# Mutating a minibinder against a DUF7665 domain-containing protein

The target, a DUF7665 domain-containing protein from Pseudomonadota: MAAQVSPDELSLRADLASARFLSGQDRGRWRFNRLDWPFVFVGVFAPDGQEFVLRLDCKGFPTTAPTGGFWDLEGDCHLAAARWPSGGECMRLAFRPDWKNGHALYLPCDRESLVGHDAWPSQYPQLIWKPAKGISHYLEVVHDLLQGHDDVSAAA

The starting minibinder, 73 residues long: MKELIRQSLEALRELEEFGANDIYELFAQLAKEAFSDALLSDSPAYRRIGLESAKEALKNAQLYVEWYKEQAQ

Folding the sequences together gives this model.
Amino acid sequence: MAAQVSPDELSLRADLASARFLSGQDRGRWRFNRLDWPFVFVGVFAPDGQEFVLRLDCKGFPTTAPTGGFWDLEGDCHLAAARWPSGGECMRLAFRPDWKNGHALYLPCDRESLVGHDAWPSQYPQLIWKPAKGISHYLEVVHDLLQGHDDVSAAA
Amino acid sequence: MKELIRQSLEALRELEEFGANDIYELFAQLAKEAFSDALLSDSPAYRRIGLESAKEALKNAQLYVEWYKEQAQ
């Protein structure tokens, strides 16, 4: 028995072992890095093969949505604004390094960003957080946005 | 497989009885997806993923049920 593991952590661990999470890894959409409760670190892949690591605070999972932003694994810190993914209008609206000092993505599935956006459940019903959708929902939203990522290094 | 399904349904029933609706909904969906892959996927790899996911979902549901029963004391 995993003594003293809380129910929100147990729920997240079940989700990380789920068919849908593992299938996303098999398809190359994301890659589990580590779980340092309440934080889970998952790399999400852009079409050019760049990996953008999310650090998601999952306290209260799944009743409470995750919240988090991009992480620099080497520096063990929030990803510098200049290194955030960029491209397209949707990506600019969602990936805002200045929003909450980069600690939350500007998305209806993010618990910190949903606060104060009472219209989002009706405007973006397919993006809003629901417990049964689980962590893969947050990852799929980010992965879909990353499909518009511009490879700025190729411009040089 | 029949025993894994029976145990999974029992764990889900207990979660529902505790009134943990969000938790029940998550575990029910995870189990549904796992058994769908384990029983129905054309891919041997996805059948293996489904089986292992079903076992892990059951383990975590049972630990959740144990946790909840301890709080009721």
């Amino acid at each position: 028995m995993a003594a003293q593991v809380s129910p929100d952590e147990l729920s997240l661990r079940a989700d990380l072992a789920s068919a849908r999470f593992l299938s996303g890894q098999d398809r190359g959409r994301w890659r589990f890095n580590r779980l340092d409760w309440p934080f889970v670190f998952v790399g999400v892949f852009a079409p050019d093969g760049q990996e953008f690591v999310l650090r998601l605070d999952c306290k209260g999972f799944p009743t409470t949505a995750p919240t988090g932003g991009f992480w620099d694994l080497e520096g063990d810190c929030h990803l510098a604004a200049a290194r955030w993914p960029s491209g397209g209008e949707c990506m600019r609206l969602a990936f805002r390094p200045d929003w909450k000092n980069g600690h939350a993505l500007y998305l209806p599935c993010d618990r910190e960003s949903l606060v104060g956006h009472d219209a989002w459940p009706s405007q973006y019903p397919q993006l809003i957080w629901k417990p049964a959708k689980g962590i893969s929902h947050y990852l799929e939203v980010v992965h879909d946005l990353l499909q518009g990522h511009d490879d700025v290094s190729a411009a040089a | 497989m029949k025993e894994l399904i029976r145990q999974s349904l029992e764990a889900l029933r207990e979660l529902e009885e505790f009134g943990a609706n969000d938790i029940y909904e998550l575990f029910a969906q995870l189990a549904k997806e796992a058994f769908s892959d384990a029983l129905l996927s054309d891919s041997p790899a996805y059948r293996r993923i489904g089986l292992e996911s079903a076992k892990e979902a059951l383990k975590n549901a049972q630990l959740y049920v144990e946790w909840y029963k301890e709080q009721a004391q």

The binder's second and third helices lie against a mostly helical stretch of the target, from Pro7 to Asp26. Helix 2 also reaches the target's loop at Pro62 and Thr63 and a helical segment at Pro131 and Ala132. Every structure and every effect on binding here is computed, not measured.

Each variant is made from, and compared with, the best design so far, called the parent. Mutations are always in the binder.

## 1. Ser53→Ala

Ser53, on helix 3, hydrogen-bonds to the backbone of target Ala17 and Ala19 and rests against Ser18 and Ala19. Is the binder predicted to bind better with Ser53→Ala?

No, far worse, and it cannot be placed reliably on the target. Alanine lacks the hydroxyl, so the lost hydrogen bonds are the likely cause.

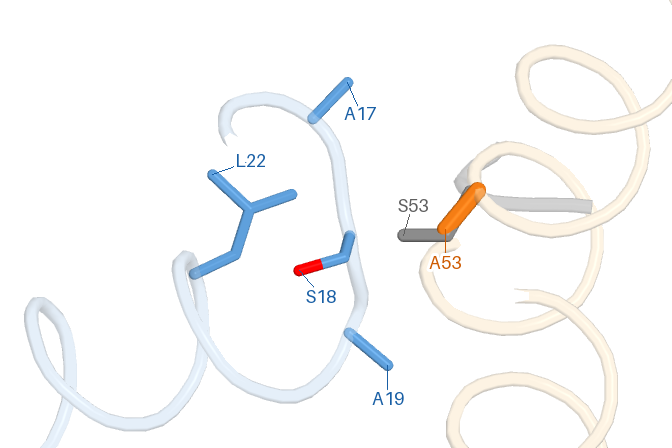
Ser53→Ala overlaid on the parent's pose near target Ala17, Ser18 and Ala19, with the old side chain gray, the new one orange and target residues blue. Dashes in these pictures mark polar contacts in a single prediction; a bond that most other predictions lack is treated as absent in the text.

## 2. Asp22→Asn and Phe27→Ile

On helix 2, Asp22 hydrogen-bonds to target Thr63 and touches Pro131, while Phe27 covers target Ser11 and Ala14. Do Asp22→Asn and Phe27→Ile favour binding or disfavour it?

They strongly disfavour it in the prediction, leaving no trustworthy interface. Losing either the charge or the broad aromatic face could be responsible.

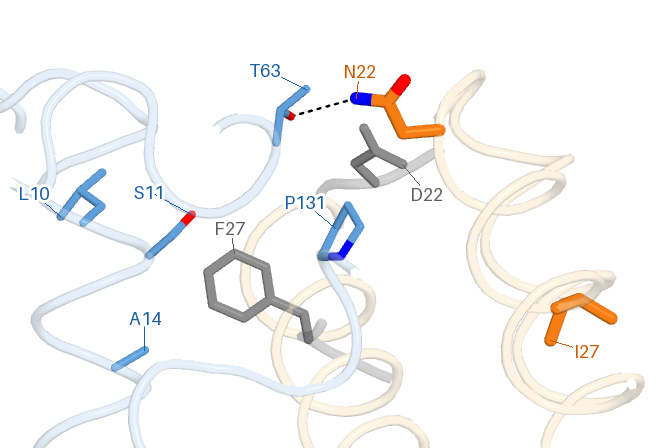
Asp22→Asn and Phe27→Ile with target Ser11, Ala14, Thr63 and Pro131.

## 3. Glu25→Leu and Leu63→Val

Glu25, on helix 2, only grazes target Ala132. Leu63, on helix 3, meets target Met1 and Leu10. Would you expect Glu25→Leu and Leu63→Val to loosen the binder's hold?

Yes, the predicted hold loosens greatly, and the binder's position becomes uncertain. Valine may be too short to reach target Leu10, though either mutation could be at fault.

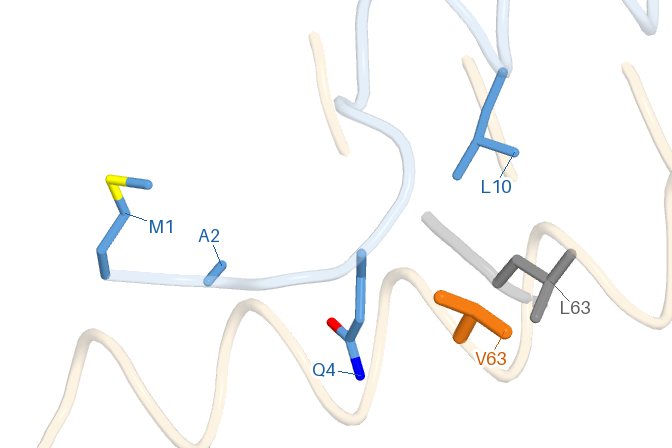
Leu63→Val with target Met1, Ala2, Gln4 and Leu10.

## 4. Phe27→His and Ile49→Trp

Phe27 lies over target Ser11 and Ala14, and Ile49, on helix 3, sits against target Ala19 and Leu22. Does the binder bind better with Phe27→His and Ile49→Trp?

No, predicted binding is far worse, with no dependable arrangement of the complex. Histidine may be too polar for its patch, or tryptophan too bulky for the space isoleucine fills.

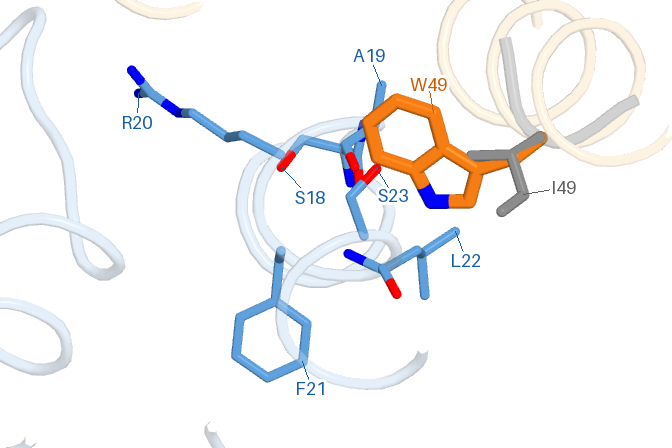
Ile49→Trp overlaid on the parent's pose beside target Ala19, Leu22 and their neighbours.

## 5. Glu25→Asp and Leu30→Glu

On helix 2, Glu25 skims target Ala132 and Leu30 leans on target Ala14 and Asp15. Do Glu25→Asp and Leu30→Glu favour binding or disfavour it?

They are computed to disfavour it heavily, and no clear binding mode emerges. A carboxylate at position 30 could repel target Asp15, but its effect is not separated from that of Glu25→Asp.

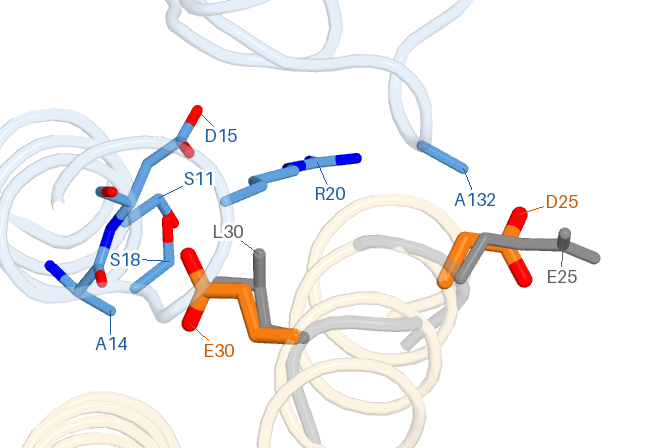
Leu30→Glu and Glu25→Asp overlaid on the parent's pose near target Ala14, Asp15 and Ala132.

## 6. Ser36→Glu and Asn60→Glu

Ser36, on helix 2, has no consistent partner on the target, while Asn60, on helix 3, touches target Ala14. Would you expect Ser36→Glu and Asn60→Glu to loosen the hold?

Yes, the modelled hold is much looser, and the new contacts cannot be read reliably. Burying a charge against target Ala14 may be costly, though the glutamate at 36 could also contribute.

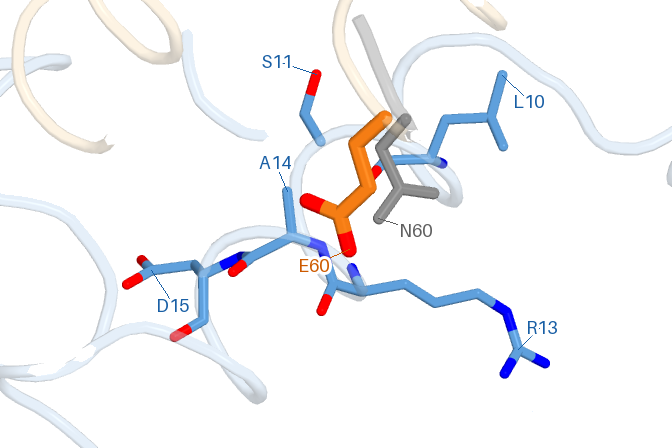
Asn60→Glu overlaid on the parent's pose near target Leu10, Arg13, Ala14 and Asp15.

## 7. Asp22→Gly and Glu25→Leu

Asp22 supplies the hydrogen bond to target Thr63, and Glu25 sits at the rim by target Ala132. Does the binder bind better with Asp22→Gly and Glu25→Leu?

No, it is predicted to bind far worse and finds no definite position. Glycine removes the hydrogen-bonding side chain and tends to destabilise helices, which may account for part of the loss.

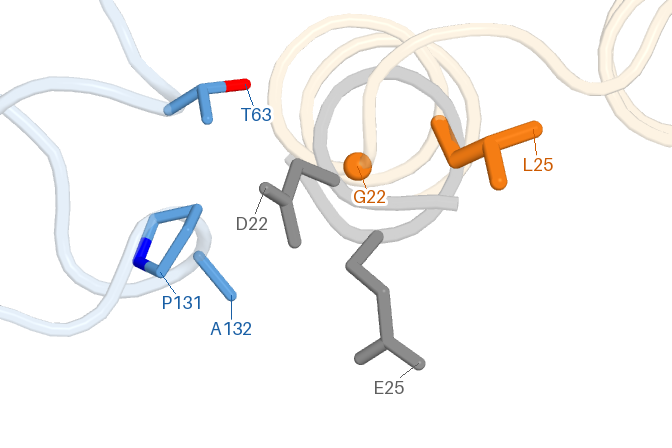
Asp22→Gly and Glu25→Leu overlaid on the parent's pose near target Thr63, Pro131 and Ala132.

## 8. Asn60→Asp

The neutral side chain of Asn60 rests on target Ala14. Does Asn60→Asp favour binding or disfavour it?

It sharply disfavours predicted binding, leaving the complex ill defined. Aspartate has nearly the shape of asparagine, so the likely problem is a negative charge held against a nonpolar surface.

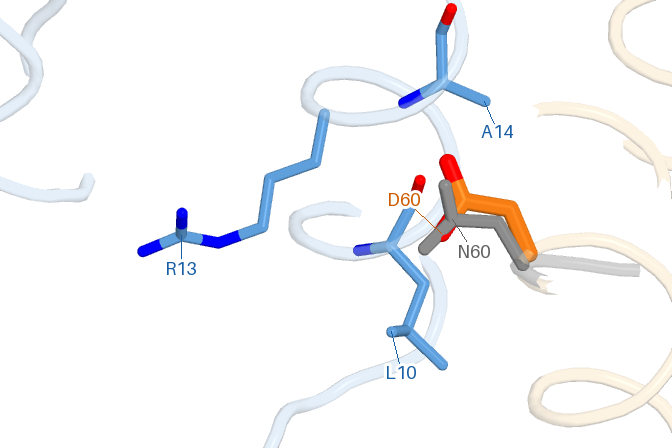
Asn60→Asp overlaid on the parent's pose near target Leu10, Arg13 and Ala14.

## 9. Glu25→Phe and Glu66→Tyr

Glu25 and Glu66, the latter on helix 3, only brush target Ala132 and Met1, respectively. Would you expect Glu25→Phe and Glu66→Tyr to loosen the hold?

Yes, the computed hold loosens greatly. Neither ring can be assigned a reliable partner, and the faint original contacts do not explain so large a loss.

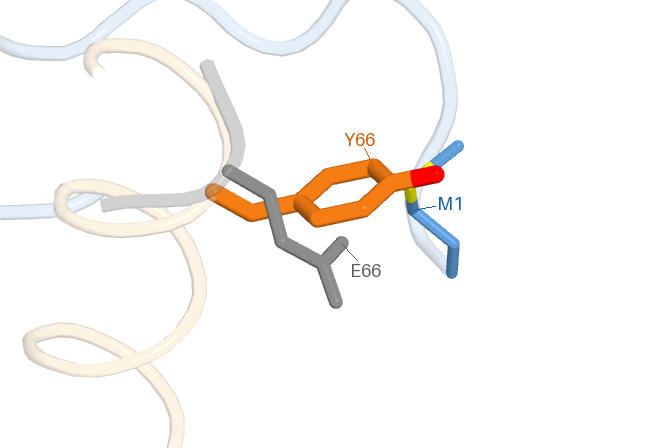
Glu66→Tyr overlaid on the parent's pose beside target Met1.

## 10. Glu56→Ser and Asn60→Asp

One turn apart on helix 3, Glu56 touches target Ala17 and Asn60 touches target Ala14. Does the binder bind better with Glu56→Ser and Asn60→Asp?

No, the prediction is far worse, and the binder's placement is doubtful. Asn60→Asp causes a large drop alone in variant 8, and serine at 56 evidently fails to rescue it.

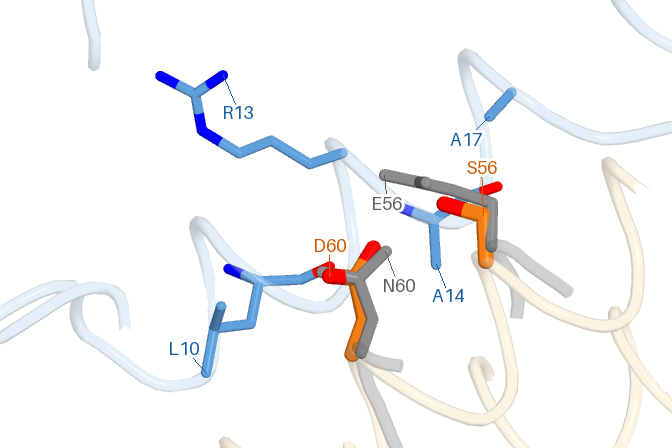
Asn60→Asp and Glu56→Ser overlaid on the parent's pose near target Leu10, Arg13, Ala14 and Ala17.

## 11. Ile23→Asn and Leu26→Met

On helix 2, Ile23 and Leu26 both press against target Pro62, and Leu26 also meets target Ser11 and Ala132. Do Ile23→Asn and Leu26→Met favour binding or disfavour it?

They are predicted to disfavour it strongly, with no settled interface. Polar asparagine and flexible methionine may cover the proline ring less well, though their shares are unknown.

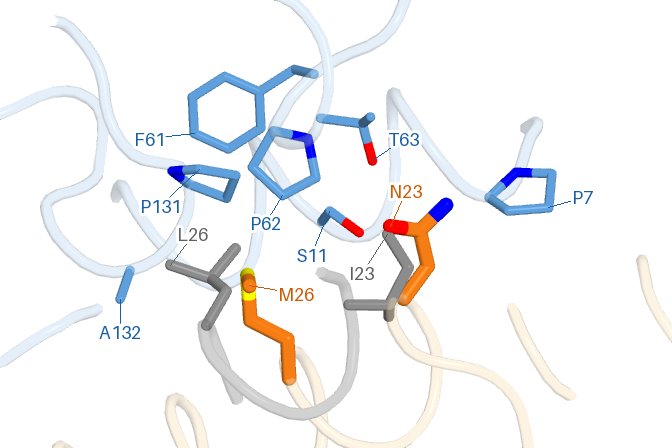
Leu26→Met and Ile23→Asn with target Ser11, Phe61, Pro62 and Ala132.

## 12. Tyr46→Asn and Trp67→Met

Toward opposite ends of helix 3, Tyr46 lies against target Asp26 and hydrogen-bonds to it, while Trp67 covers target Pro7. Would you expect Tyr46→Asn and Trp67→Met to loosen the hold?

Yes, the predicted hold is far weaker, and the docking is unreliable. The smaller side chains probably give up contact at one or both ends of the helix.

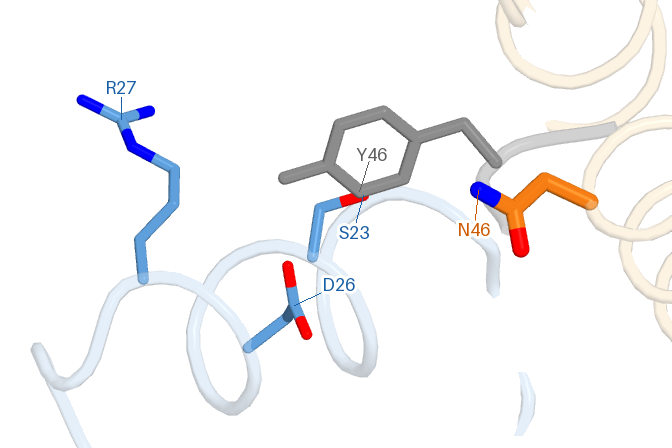
Tyr46→Asn overlaid on the parent's pose near target Ser23, Asp26 and Arg27.

## 13. Glu25→Val

Glu25 makes only glancing contact with target Ala132. Does the binder bind better with Glu25→Val?

No, computed binding is far worse, with no clear seat on the target. The contacts do not explain this. Variants with leucine, aspartate or phenylalanine here also fare badly, but each carries a second mutation. The starting design remains the parent.

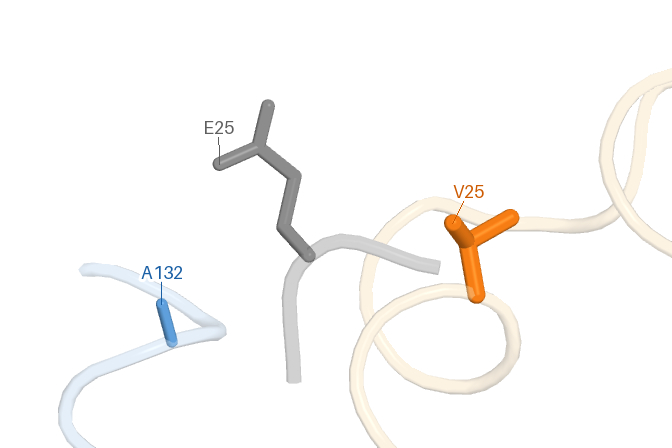
Glu25→Val overlaid on the parent's pose beside target Ala132.

## 14. Asp37→Met

Asp37, on helix 2, hardly reaches target Ala19 and Ser23. Does Asp37→Met favour binding or disfavour it?

It strongly favours predicted binding, and this variant becomes the parent. Met37 settles onto target Ala19, while binder Ile49 loses its contact with that residue. A long nonpolar side chain probably suits the alanine's methyl group better than a short, charged one that prefers water.

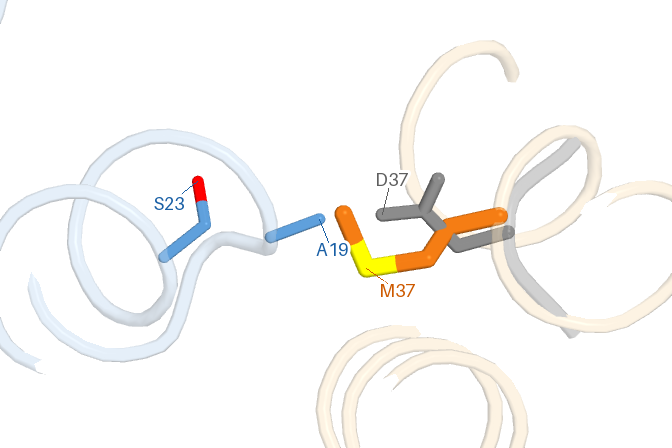
Asp37→Met with target Ala19 and Ser23.

## 15. Asn60→Ile and Glu70→Arg

Asn60 touches target Ala14, while Glu70, late in helix 3, makes no lasting contact with the target. Would you expect Asn60→Ile and Glu70→Arg to loosen the hold?

No, the predicted hold tightens, and both mutations join Met37 in the parent. Ile60 spreads across target Leu10, Arg13 and Ala14, whereas Arg70 finds no regular partner. Binder Tyr64 gains a hydrogen bond to the backbone of target Pro7, while Phe27 loses contact with target Ser11, and Leu30 with target Asp15. Broader nonpolar contact at 60 is a plausible reason, but the charge reversal at 70 may also help.

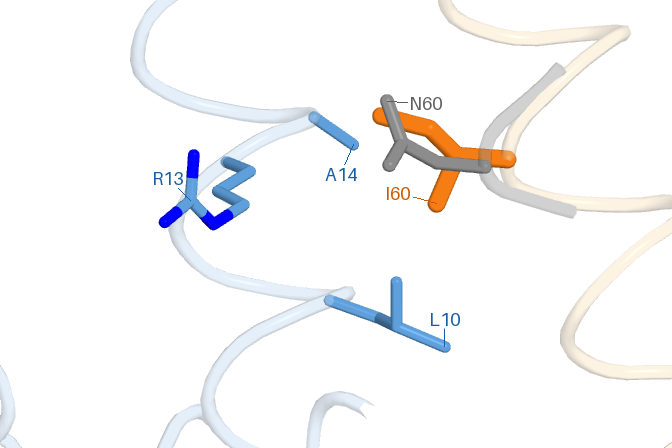
Asn60→Ile with target Leu10, Arg13 and Ala14.

## 16. Ala45→Lys and Tyr64→Ile

On helix 3, Ala45 has no stable contact with the target. Tyr64 lies against target Pro7 and Leu10 and hydrogen-bonds to the Pro7 backbone and to Ser11. Does the binder bind better with Ala45→Lys and Tyr64→Ile?

Yes, it is predicted to bind better, and both mutations are carried forward. Lys45 forms a salt bridge with target Asp26, and Ile64 still touches target Pro7 and Leu10, without the hydrogen bonds. On helix 2, Leu26 trades target Ala132 for Phe61, Gln29 picks up target Ala132, and Phe27 regains target Ser11. The new charge pair may outweigh the lost hydrogen bonds, although neither mutation is tested alone.

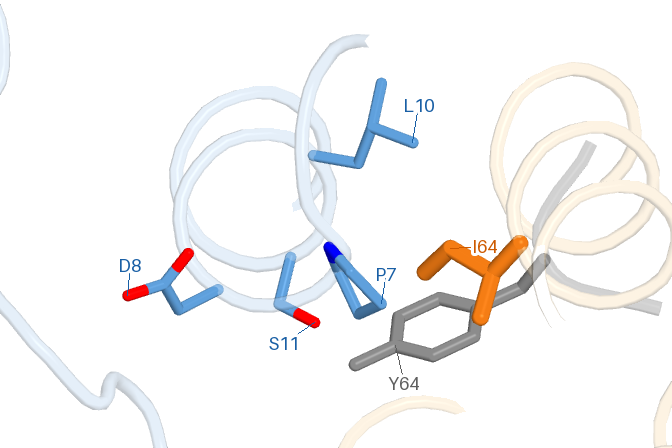
Tyr64→Ile with target Pro7, Asp8, Leu10 and Ser11.

## 17. Leu26→Phe and Ile60→Gln

Leu26 now meets target Ser11, Phe61 and Pro62, and Ile60 meets target Leu10, Arg13 and Ala14. Do Leu26→Phe and Ile60→Gln favour binding or disfavour it?

Neither, it seems: predicted binding is about the same, and the parent is kept. Phe26 adds contacts with target Asp15 and Pro131, while Gln60 keeps target Leu10 and Ala14 but loses Arg13. Binder Leu30's contact with target Asp15, which comes and goes between models, drops out. A gain may offset a loss, or both mutations may be nearly neutral.

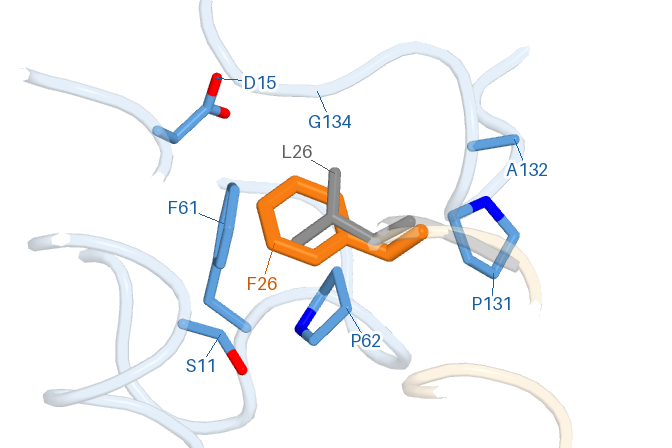
Leu26→Phe with target Ser11, Asp15, Phe61, Pro62 and Pro131.

## What the predictions favour

Variant 16 is the best design of the series: MKELIRQSLEALRELEEFGANDIYELFAQLAKEAFSMALLSDSPKYRRIGLESAKEALKIAQLIVEWYKRQAQ

It carries Asp37→Met, Ala45→Lys, Asn60→Ile, Tyr64→Ile and Glu70→Arg. Its predicted binding is far better than the start's, and its interface is modelled with confidence.

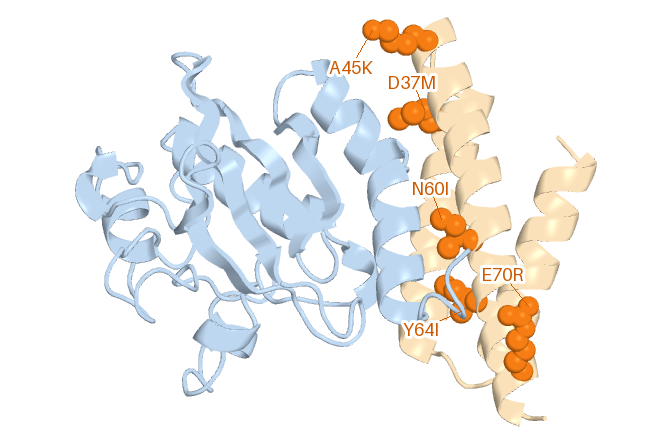
The final complex, with the target pale blue, the binder pale orange and the side chains that differ from the start as orange spheres.

The predictions favour a largely nonpolar face on two binder helices. On helix 2, Ile23 and Leu26 cover target Pro62, Phe27 and Leu30 cover target Ala14, and Met37 reaches target Ala19, the only gain traced to a single mutation. On helix 3, Ile49 meets target Leu22, while Ile60, Leu63, Ile64 and Trp67 line the surface around target Pro7 and Leu10.

Polar groups are favoured where they have a partner: a small hydroxyl at binder position 53 for the target backbone, an aspartate at 22 for target Thr63, and a lysine at 45 and tyrosine at 46 for target Asp26. Position 60 appears to want an uncharged side chain, with isoleucine and glutamine both accommodated.

The clearest things to avoid are a negative charge at binder position 60, loss of the Ser53 hydroxyl, and valine in place of Glu25. Paired mutations also suggest, less firmly, keeping binder positions 23, 27 and 30 nonpolar and retaining the aromatic rings at 46 and 67.